The target is a DUF4936 family protein from Pseudomonadota.

Target sequence: MTDLYVYYRVARPRLTEARAAAAAVLDTMAASSGVTGTLHQRADDALTWMEVYRNIPDADPFLVTLDAAVDAAGLMACLDGERHVERFILCA

Starting nanobody, numbered sequentially along the chain: QVQLVESGGGLVQAGGSLRLSCAASGSNFSGDSLGWYRQAPGKQRELVATINRRGRARYADSVKGRFTISRDNAKNTVYLQMNSLKPEDTAVYYCRHTESPGFRIRDYWGQGTQVTVSS

Predicted starting complex, target first:
């Protein structure tokens, strides 16, 4: 079981569009995988966001589906730079 | 500290080719994403191409099929092969190197290299 932390910077002129696109990504992933993600902003930087997805059985196919959802929602056009992914597993 | 040094710019006729390079120097360097951006006079800086640590590349639509981004991790260097150049490719090209230590996004930018494509 893997937890994914996906973070990036949003371009300020595209903030409203980015919020709608990110919400669509979370909705798509909940529908396709049953994994309900949450969207956060960095406490000291409102333009740095993080998506958190927990308890993923197999991260690699999940990430493929996530990439497709991001493309379909047009989220990358709203960002300043790339999406960054960190993977964690629960300690025994 | 990380310093980025771009090279390979210049004047070229339409239809020609250039290869840009951007070498990272410093005592400890690692990057999640390397990229090239460009800015023409009076325009906003725009993405040209990026390449991640796994080698996956993304391109702006205006350069797909003509430009190829690549990286050499042993040399801490990113390249942009620009073929079939057009006058609208004229711009200052900047490399961007991104690392993410501890969930913090750190960007490093080069000083820029001029590319001028004459008709």
């Amino acid at each position: 079981m893997t937890d994914l932390y996906v973070y990036y910077r949003v371009a300020r002129p595209r903030l409203t569009e980015a919020r709608a696109a990110a919400a669509a990504v979370l909705d798509t992933m909940a529908a396709s995988s049953g994994v309900t993600g949450t969207l956060h902003q960095r406490a000291d930087d409102a333009l740095t966001w993080m998506e958190v997805y927990r308890n993923i059985p197999d991260a690699d196919p999940f990430l493929v589906t996530l990439d497709a959802a991001v493309d379909a929602a047009g989220l990358m056009a709203c960002l300043d730079g790339e999406r960054h992914v960190e993977r964690f597993i629960l300690c025994a | 500290q990380v310093q980025l040094v771009e090279s390979g710019g210049g004047l070229v006729q339409a239809g020609g080719s250039l290869r840009l390079s951007c070498a990272a120097s410093g005592s400890n360097f690692s990057g999640d994403s390397l990229g090239w951006y460009r800015q023409a006079p009076g325009k906003q800086r725009e993405l040209v191409a990026t390449i991640n640590r796994r080698g996956r590349a993304r391109y702006a639509d205006s350069v797909k099929g003509r430009f190829t981004i690549s990286r050499d991790n042993a040399k801490n260097t990113v390249y942009l092969q620009m073929n079939s150049l057009k006058p609208e490719d004229t711009a200052v090209y900047y490399c961007r190197h991104t690392e993410s230590p501890g969930f913090r996004i750190r960007d490093y930018w080069g000083q820029g290299t001029q590319v001028t494509v004459s008709s």

All structures and binding effects here are computed predictions, not measurements, and may be mistaken.

## Mutant 1

The nanobody first received Arg58Tyr, Gly102Phe, Arg104Glu and Ile105Phe. Arg58 had formed a salt bridge with the target's Asp71, Gly102 had no steady contact, and Arg104 lay against the like-charged target Arg42. Ile105 rested on the target's Tyr7, Tyr8, Arg9 and His84 and made a backbone hydrogen bond to Arg9.

Predicted binding was much stronger, and this became the parent sequence. Tyr58 settled against the target's Met76 and Ala77, while Phe105 covered the same patch as the isoleucine, without the hydrogen bond. Glu104 only grazed the target, and Phe102 found no steady partner. Relief of charge repulsion and new aromatic packing may both have helped.

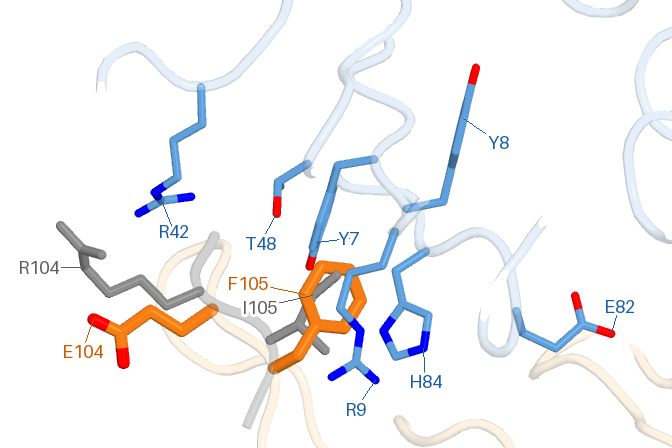
Ile105Phe and Arg104Glu near target Tyr7, Arg9, Arg42 and His84, with old side chains gray, new ones orange and target residues blue. In every panel, a dashed line is a polar contact in that particular model; the text counts only contacts that most of the models share.

## Mutant 2

Glu99Tyr and Phe103Gly came next. Glu99 had no steady partner, whereas Phe103 nestled among the target's Tyr5, Tyr7, Met50, Glu86 and Phe88, its backbone hydrogen-bonded to Arg42.

The pair made predicted binding much weaker. Gly103 kept only the backbone bond, and Tyr99 added no lasting contact. The likely cost was leaving a largely hydrophobic patch with no ring to cover it.

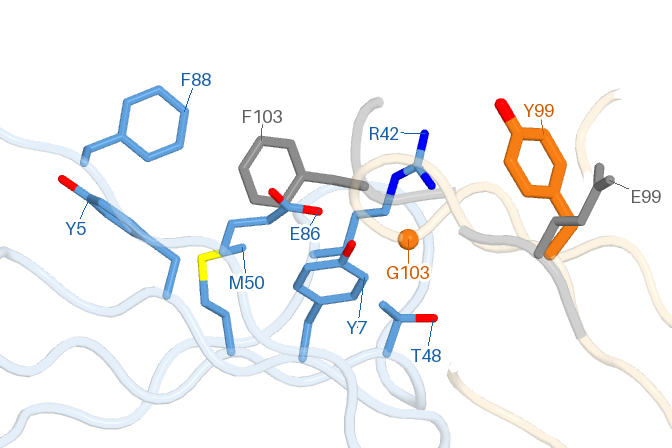
Phe103Gly and Glu99Tyr, with target Tyr5, Tyr7, Met50 and Phe88.

## Mutant 3

This mutant combined Arg56Tyr, Phe103Asn, Glu104Met and Asp107Ala. Arg56 had leaned on the target's Asp67, Phe103 covered the Tyr5 patch, Glu104 brushed Tyr7 and Arg42, and Asp107 formed a salt bridge with Arg9.

Predicted binding fell sharply, and the nanobody could not be placed reliably. Losing the ring and the salt bridge together is a plausible cause.

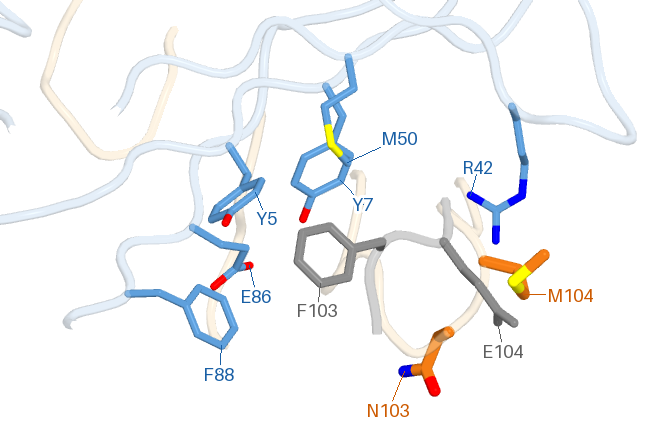
Phe103Asn and Glu104Met overlaid on the parent's pose, near target Tyr5, Arg42 and Phe88.

## Mutant 4

Thr50Val and Arg56Tyr in CDR2 were joined by Phe105Gly and Asp107Tyr in CDR3. Thr50 had hydrogen-bonded to the target's Glu82, Arg56 touched Asp67, Phe105 covered the Tyr7–Arg9 stretch, and Asp107 paired with Arg9.

The result was much weaker predicted binding, with no trustworthy pose. Valine lacks threonine's hydroxyl, glycine offers no side chain, and tyrosine has no charge, so several contacts probably failed at once.

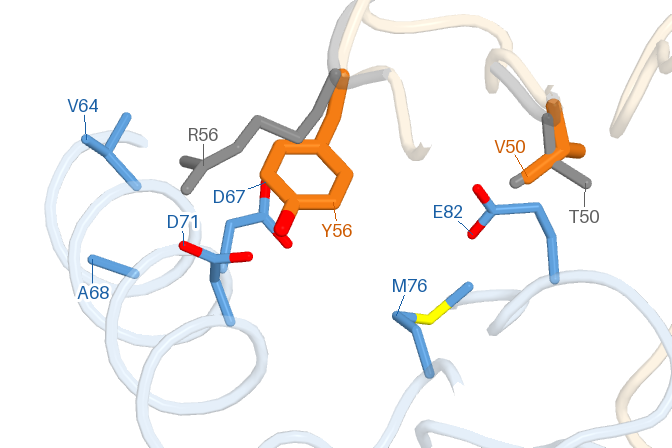
Arg56Tyr and Thr50Val overlaid on the parent's pose, near target Asp67, Asp71 and Glu82.

## Mutant 5

Ser100Gly was paired with Phe103Gly. Ser100 had touched and hydrogen-bonded to the target's Tyr7 and His84, and Phe103 occupied the Tyr5 patch.

Binding was predicted to be much weaker. The glycines retained only backbone bonds, to the target's Tyr7 and Arg42 respectively. The nanobody shifted, breaking Thr50's hydrogen bond and bringing its Arg54 near the like-charged target Arg87. Again, nothing replaced the ring, which may explain the slip.

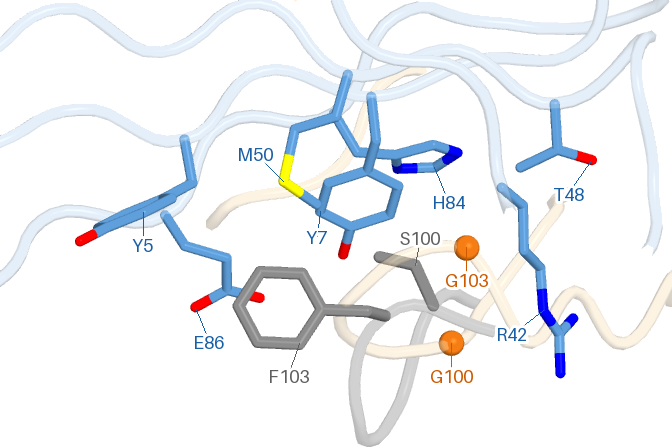
Phe103Gly and Ser100Gly, with target Tyr5, Tyr7, Met50 and His84.

## Mutant 6

Here the mutations were Ile51His, Arg54Tyr, Tyr58Gln and Ser100Arg. Ile51 had just brushed the target's Glu82, Arg54 lay on Leu63 and paired with Asp67, Tyr58 met Met76 and Ala77, and Ser100 sat against Tyr7 and His84.

Predicted binding weakened greatly, and no dependable complex emerged. Arginine may be too large for position 100, though the CDR2 mutations also removed a useful-looking charge and ring.

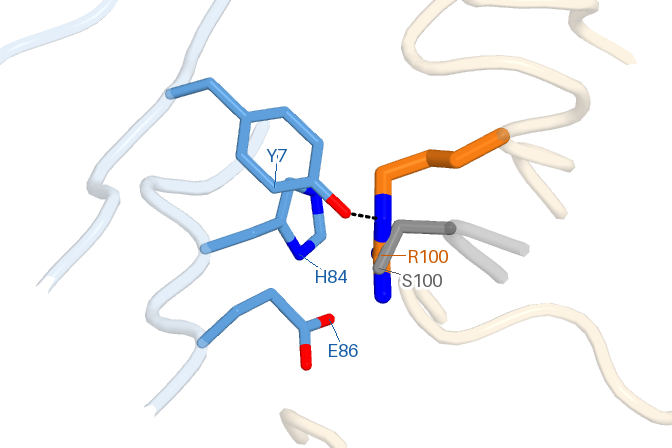
Ser100Arg beside target Tyr7, His84 and Glu86.

## Mutant 7

Tyr58Asn, Arg96Lys, Phe105Lys and Asp107Thr were made together. Tyr58 and Phe105 had supplied packing around the target's Met76 and Tyr8, respectively. Arg96 formed a salt bridge with the target's Asp80 while sitting near Arg9, the partner of the nanobody's Asp107.

This set gave much weaker predicted binding and left the pose uncertain. Adding a lysine near the target's Arg9 while removing an acid probably made that region too positive, on top of the lost rings.

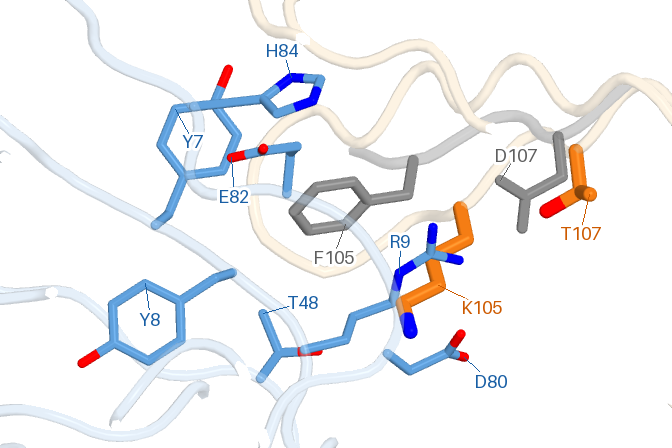
Phe105Lys and Asp107Thr overlaid on the parent's pose, near target Tyr8, Arg9 and His84.

## Mutant 8

Pro101Asn was combined with Phe103Gly. Pro101 had no steady target contact, while Phe103 held the patch formed by the target's Tyr5, Tyr7, Met50, Glu86 and Phe88.

Predicted binding was stronger, making this the new parent sequence. The nanobody's Phe102, previously idle, took over the patch. Its backbone and that of Asn101 hydrogen-bonded to the target's Tyr7, and Gly103 kept its bond to Arg42.

Proline restricts the backbone and has no amide hydrogen to donate, so replacing it probably let the loop rearrange. That would explain why Phe103Gly worked here but not in the earlier mutants, which retained Pro101.

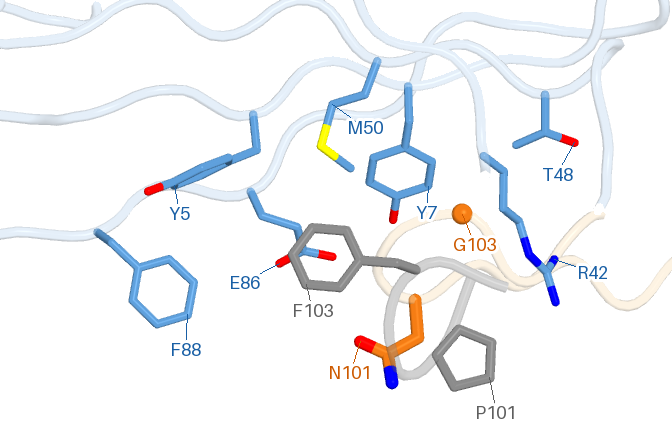
Phe103Gly and Pro101Asn, with target Tyr5, Tyr7, Arg42 and Phe88.

## Mutant 9

The next mutations were Arg96Gly and Gly103Arg. Arg96 had paired with the target's Asp80 close to Arg9, and Gly103 made a backbone bond to Arg42.

Much weaker binding was predicted. Gly96 had no steady contact, Arg103 kept the backbone bond, and the nanobody moved, separating its Thr50 from the target's Glu82. The missing salt bridge may be responsible, as may the new positive charge near the target's Arg42.

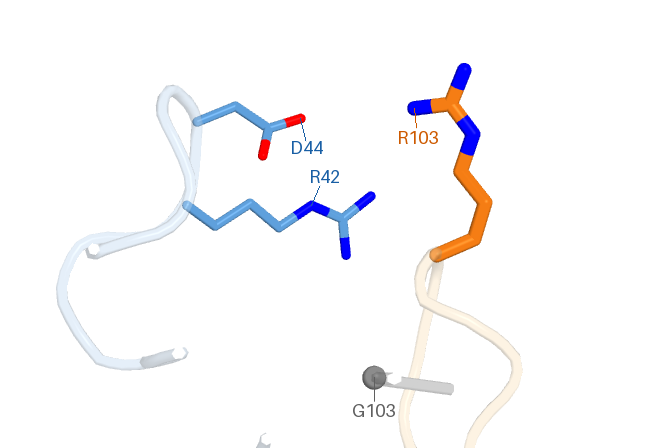
Gly103Arg near target Arg42 and Asp44, with the parent overlaid on the mutant's pose.

## Mutant 10

Arg53Asp accompanied Ser100Gly. Arg53 had no lasting partner, while Ser100 touched and hydrogen-bonded to the target's Tyr7 and His84.

The prediction was for stronger binding, and both mutations entered the parent sequence. Gly100 made a backbone bond to the target's Tyr7, and the nanobody's Ser33 gained a hydrogen bond to His84. Glycine may suit the rearranged loop, which, unlike that of mutant 5, still covered the Tyr5 patch. Asp53 made no steady contact, so its contribution is unclear.

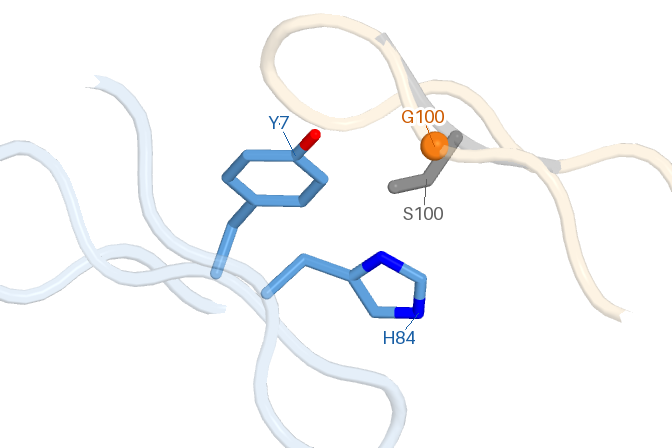
Ser100Gly beside target Tyr7 and His84.

## Mutant 11

This mutant carried Arg54Gln and Phe105Lys. Arg54 had rested on the target's Leu63 and formed a salt bridge with Asp67, and Phe105 lay across Tyr7, Tyr8, Arg9 and His84.

Predicted binding dropped steeply, with no reliable placement of the nanobody. Glutamine cannot form the salt bridge, and lysine is probably a poor substitute for a ring beside the target's positive Arg9.

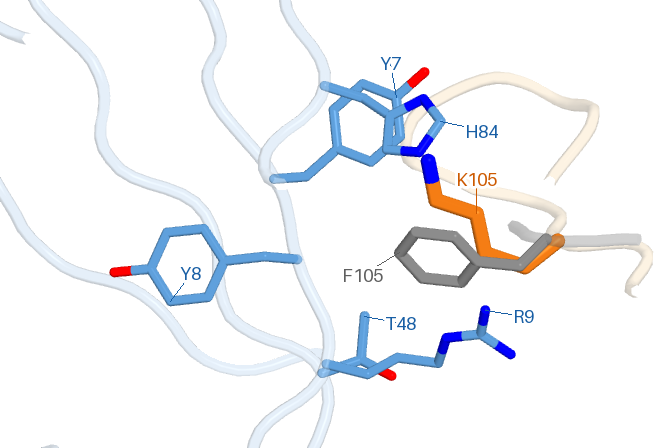
Phe105Lys overlaid on the parent's pose, near target Tyr7, Tyr8, Arg9 and His84.

## Mutant 12

Arg54Lys and Phe102Leu changed the residue touching the target's Leu63 and Asp67 and the ring sitting among its Tyr5, Met50, Glu86 and Phe88.

Although both were conservative, predicted binding was much weaker. Lys54 held no steady contact, and the nanobody's Arg56 switched its salt bridge from the target's Asp71 to Asp67. Leu102 stayed on the patch and added a backbone bond to Glu86, but missed Met50. Preserving charge and hydrophobicity was apparently not enough without the original shapes.

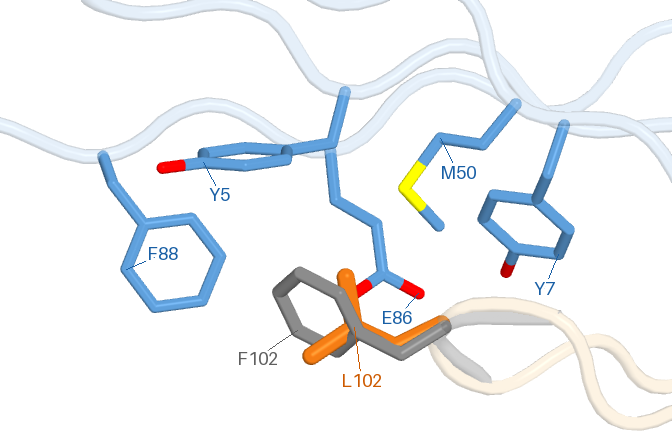
Phe102Leu among target Tyr5, Met50, Glu86 and Phe88.

## Mutant 13

Ser33Arg in CDR1 came with Phe105Trp. Ser33 had touched the target's Glu82 and hydrogen-bonded to His84, which Phe105 also contacted at the edge of its patch.

These mutations left predicted binding much weaker. Trp105 reached farther, hydrogen-bonding to the target's Thr48, but Arg33 lost the bond to His84. The nanobody's Gly100 and Phe102 also let go of Tyr7 and Tyr5, respectively, suggesting that the added bulk disturbed CDR3.

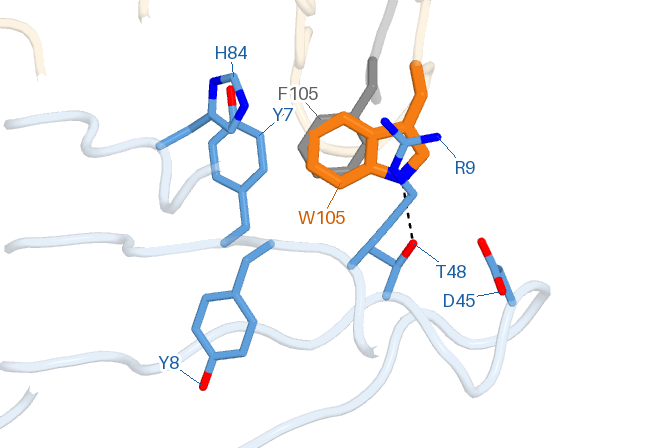
Phe105Trp with target Tyr7, Arg9, Thr48 and His84.

## Mutant 14

Asn52Arg, Gly100Leu, Asn101Glu and Asp107Trp were introduced together. Asn52 had lain against the target's Glu82, Gly100 and Asn101 made backbone bonds to Tyr7, and Asp107 paired with Arg9.

Binding came out much weaker in the prediction, and the pose was unresolved. Crowding from the larger side chains and loss of the salt bridge are both possible causes.

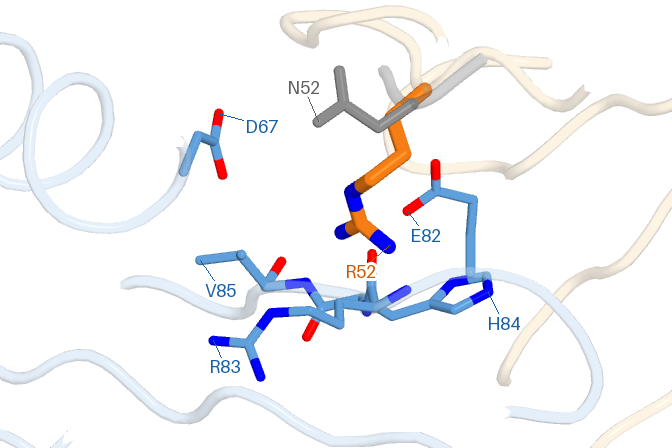
Asn52Arg overlaid on the parent's pose, near target Asp67, Glu82 and His84.

## Mutant 15

Tyr58Arg restored a starting residue, alongside Phe102Tyr. Tyr58 had touched the target's Met76, and Phe102 contacted Tyr5, Met50, Glu86 and Phe88.

Predicted binding was weaker. Arg58 still touched the target's Met76 and added salt bridges to Asp71 and Glu82, but Tyr102 lost Tyr5 and Met50. The extra hydroxyl may fit this patch poorly, and the new charge pairs apparently did not compensate.

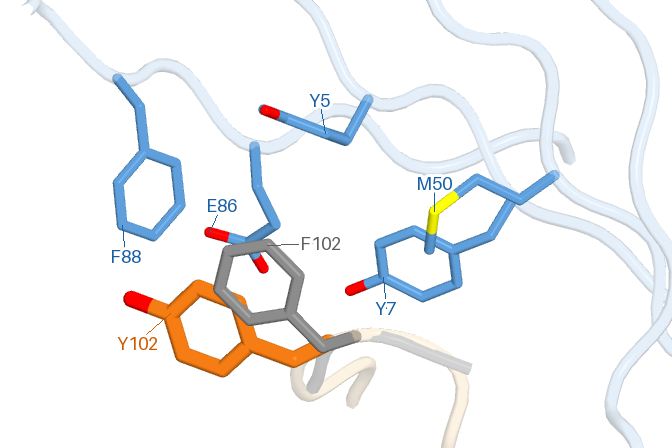
Phe102Tyr with target Tyr5, Met50, Glu86 and Phe88.

## Mutant 16

Arg56Asp was tested with Phe105Leu. Arg56 had leaned on the target's Asp67 and paired with Asp71, while Phe105 covered Tyr7, Tyr8, Arg9 and His84.

A large weakening of binding was predicted. Leu105 kept those neighbors and added a backbone bond to the target's Arg9, but Asp56 only skimmed Glu82. Placing an acid by the target's acidic helix seems the likelier problem, though neither mutation was tested alone.

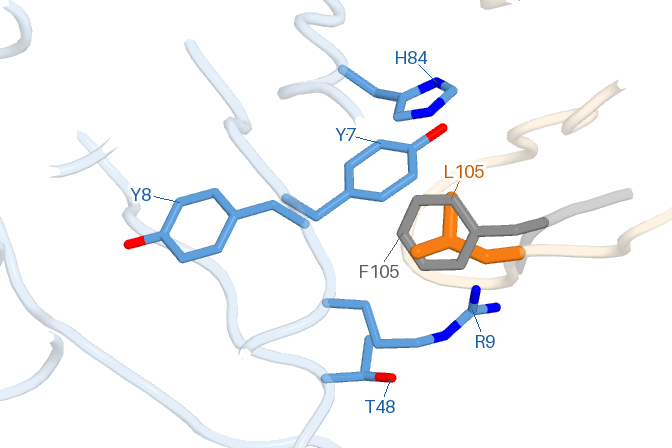
Phe105Leu against target Tyr7, Tyr8, Arg9 and His84.

## Mutant 17

Glu99Gln and Phe105Tyr altered a residue that grazed the target's His84 and the ring beside its Tyr8.

Predicted binding was far weaker. Yet Tyr105 kept its packing and hydrogen-bonded to the backbone of the target's Tyr8, and the nanobody's Glu104 gained a salt bridge to Arg42. Gln99 had no steady partner. The contacts do not explain this result.

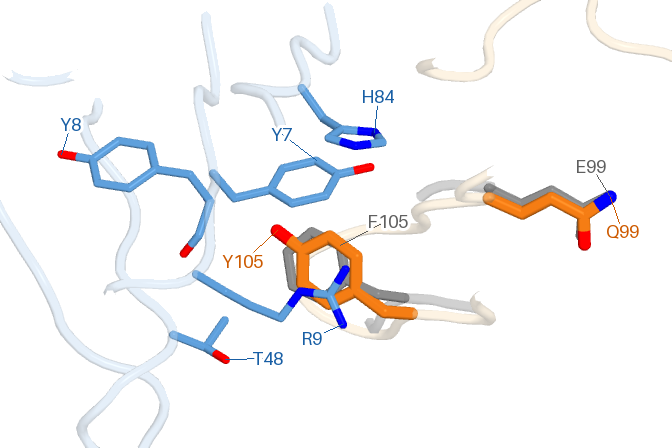
Phe105Tyr and Glu99Gln, with target Tyr7, Tyr8, Arg9 and His84.

## Mutant 18

Asn52Arg was paired with Asp107Glu. Asn52 had rested against the target's Glu82, and Asp107 formed the salt bridge with Arg9.

Predicted binding became much weaker, and no convincing pose was found. Glutamate preserved the charge, so either its extra length or arginine's bulk at position 52 may have spoiled the fit.

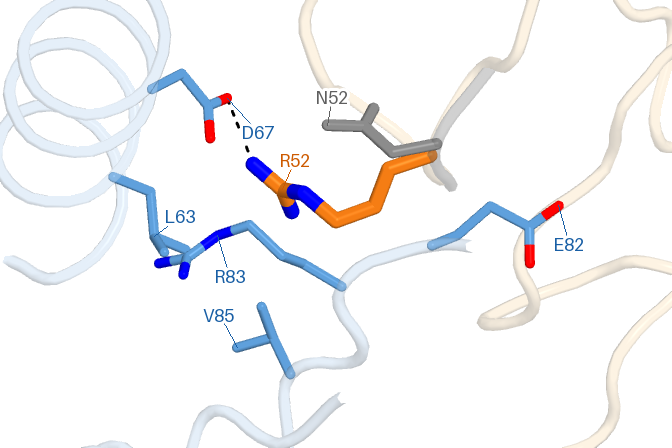
Asn52Arg near target Leu63, Asp67 and Glu82.

## What this target wants

Mutant 10 was the best design, with a confidently modelled interface and much stronger predicted binding than the start. It carried Arg53Asp, Arg58Tyr, Ser100Gly, Pro101Asn, Gly102Phe, Phe103Gly, Arg104Glu and Ile105Phe.

Final sequence: QVQLVESGGGLVQAGGSLRLSCAASGSNFSGDSLGWYRQAPGKQRELVATINDRGRAYYADSVKGRFTISRDNAKNTVYLQMNSLKPEDTAVYYCRHTEGNFGEFRDYWGQGTQVTVSS

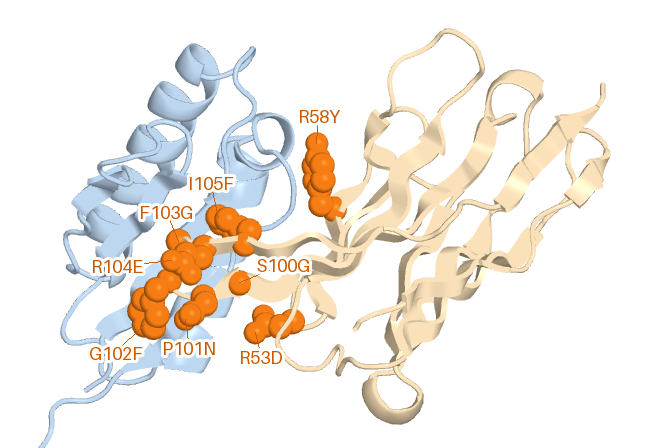
The final complex, with the target pale blue, the nanobody pale orange and side chains that differ from the start as orange spheres.

The predictions favor a CDR3 with phenylalanine at 102, against the target's Tyr5, Met50, Glu86 and Phe88, and at 105, against Tyr7, Tyr8, Arg9 and His84. Around them, Gly100, Asn101 and Gly103 offer backbone bonds to the target's Tyr7 and Arg42. Removing the ring at 103 paid off only when its neighbor took over.

They also favor matched charges: the nanobody's Arg54 and Arg56 facing the target's Asp67 and Asp71, Arg96 facing Asp80, and Asp107 facing Arg9. Small polar residues at 33, 50 and 52 suit the target's Glu82 and His84, and tyrosine at 58 suits Met76.

Mutations always came in groups, so individual preferences remain inferences. Still, the predictions argue against an uncovered Tyr5 patch, bulk at 33, 52 or 100, an acid at 56, and positive side chains at 103 to 105. Even close substitutes for the phenylalanines, Arg54 or Asp107 appeared only in mutants predicted to bind more weakly than their parent sequence.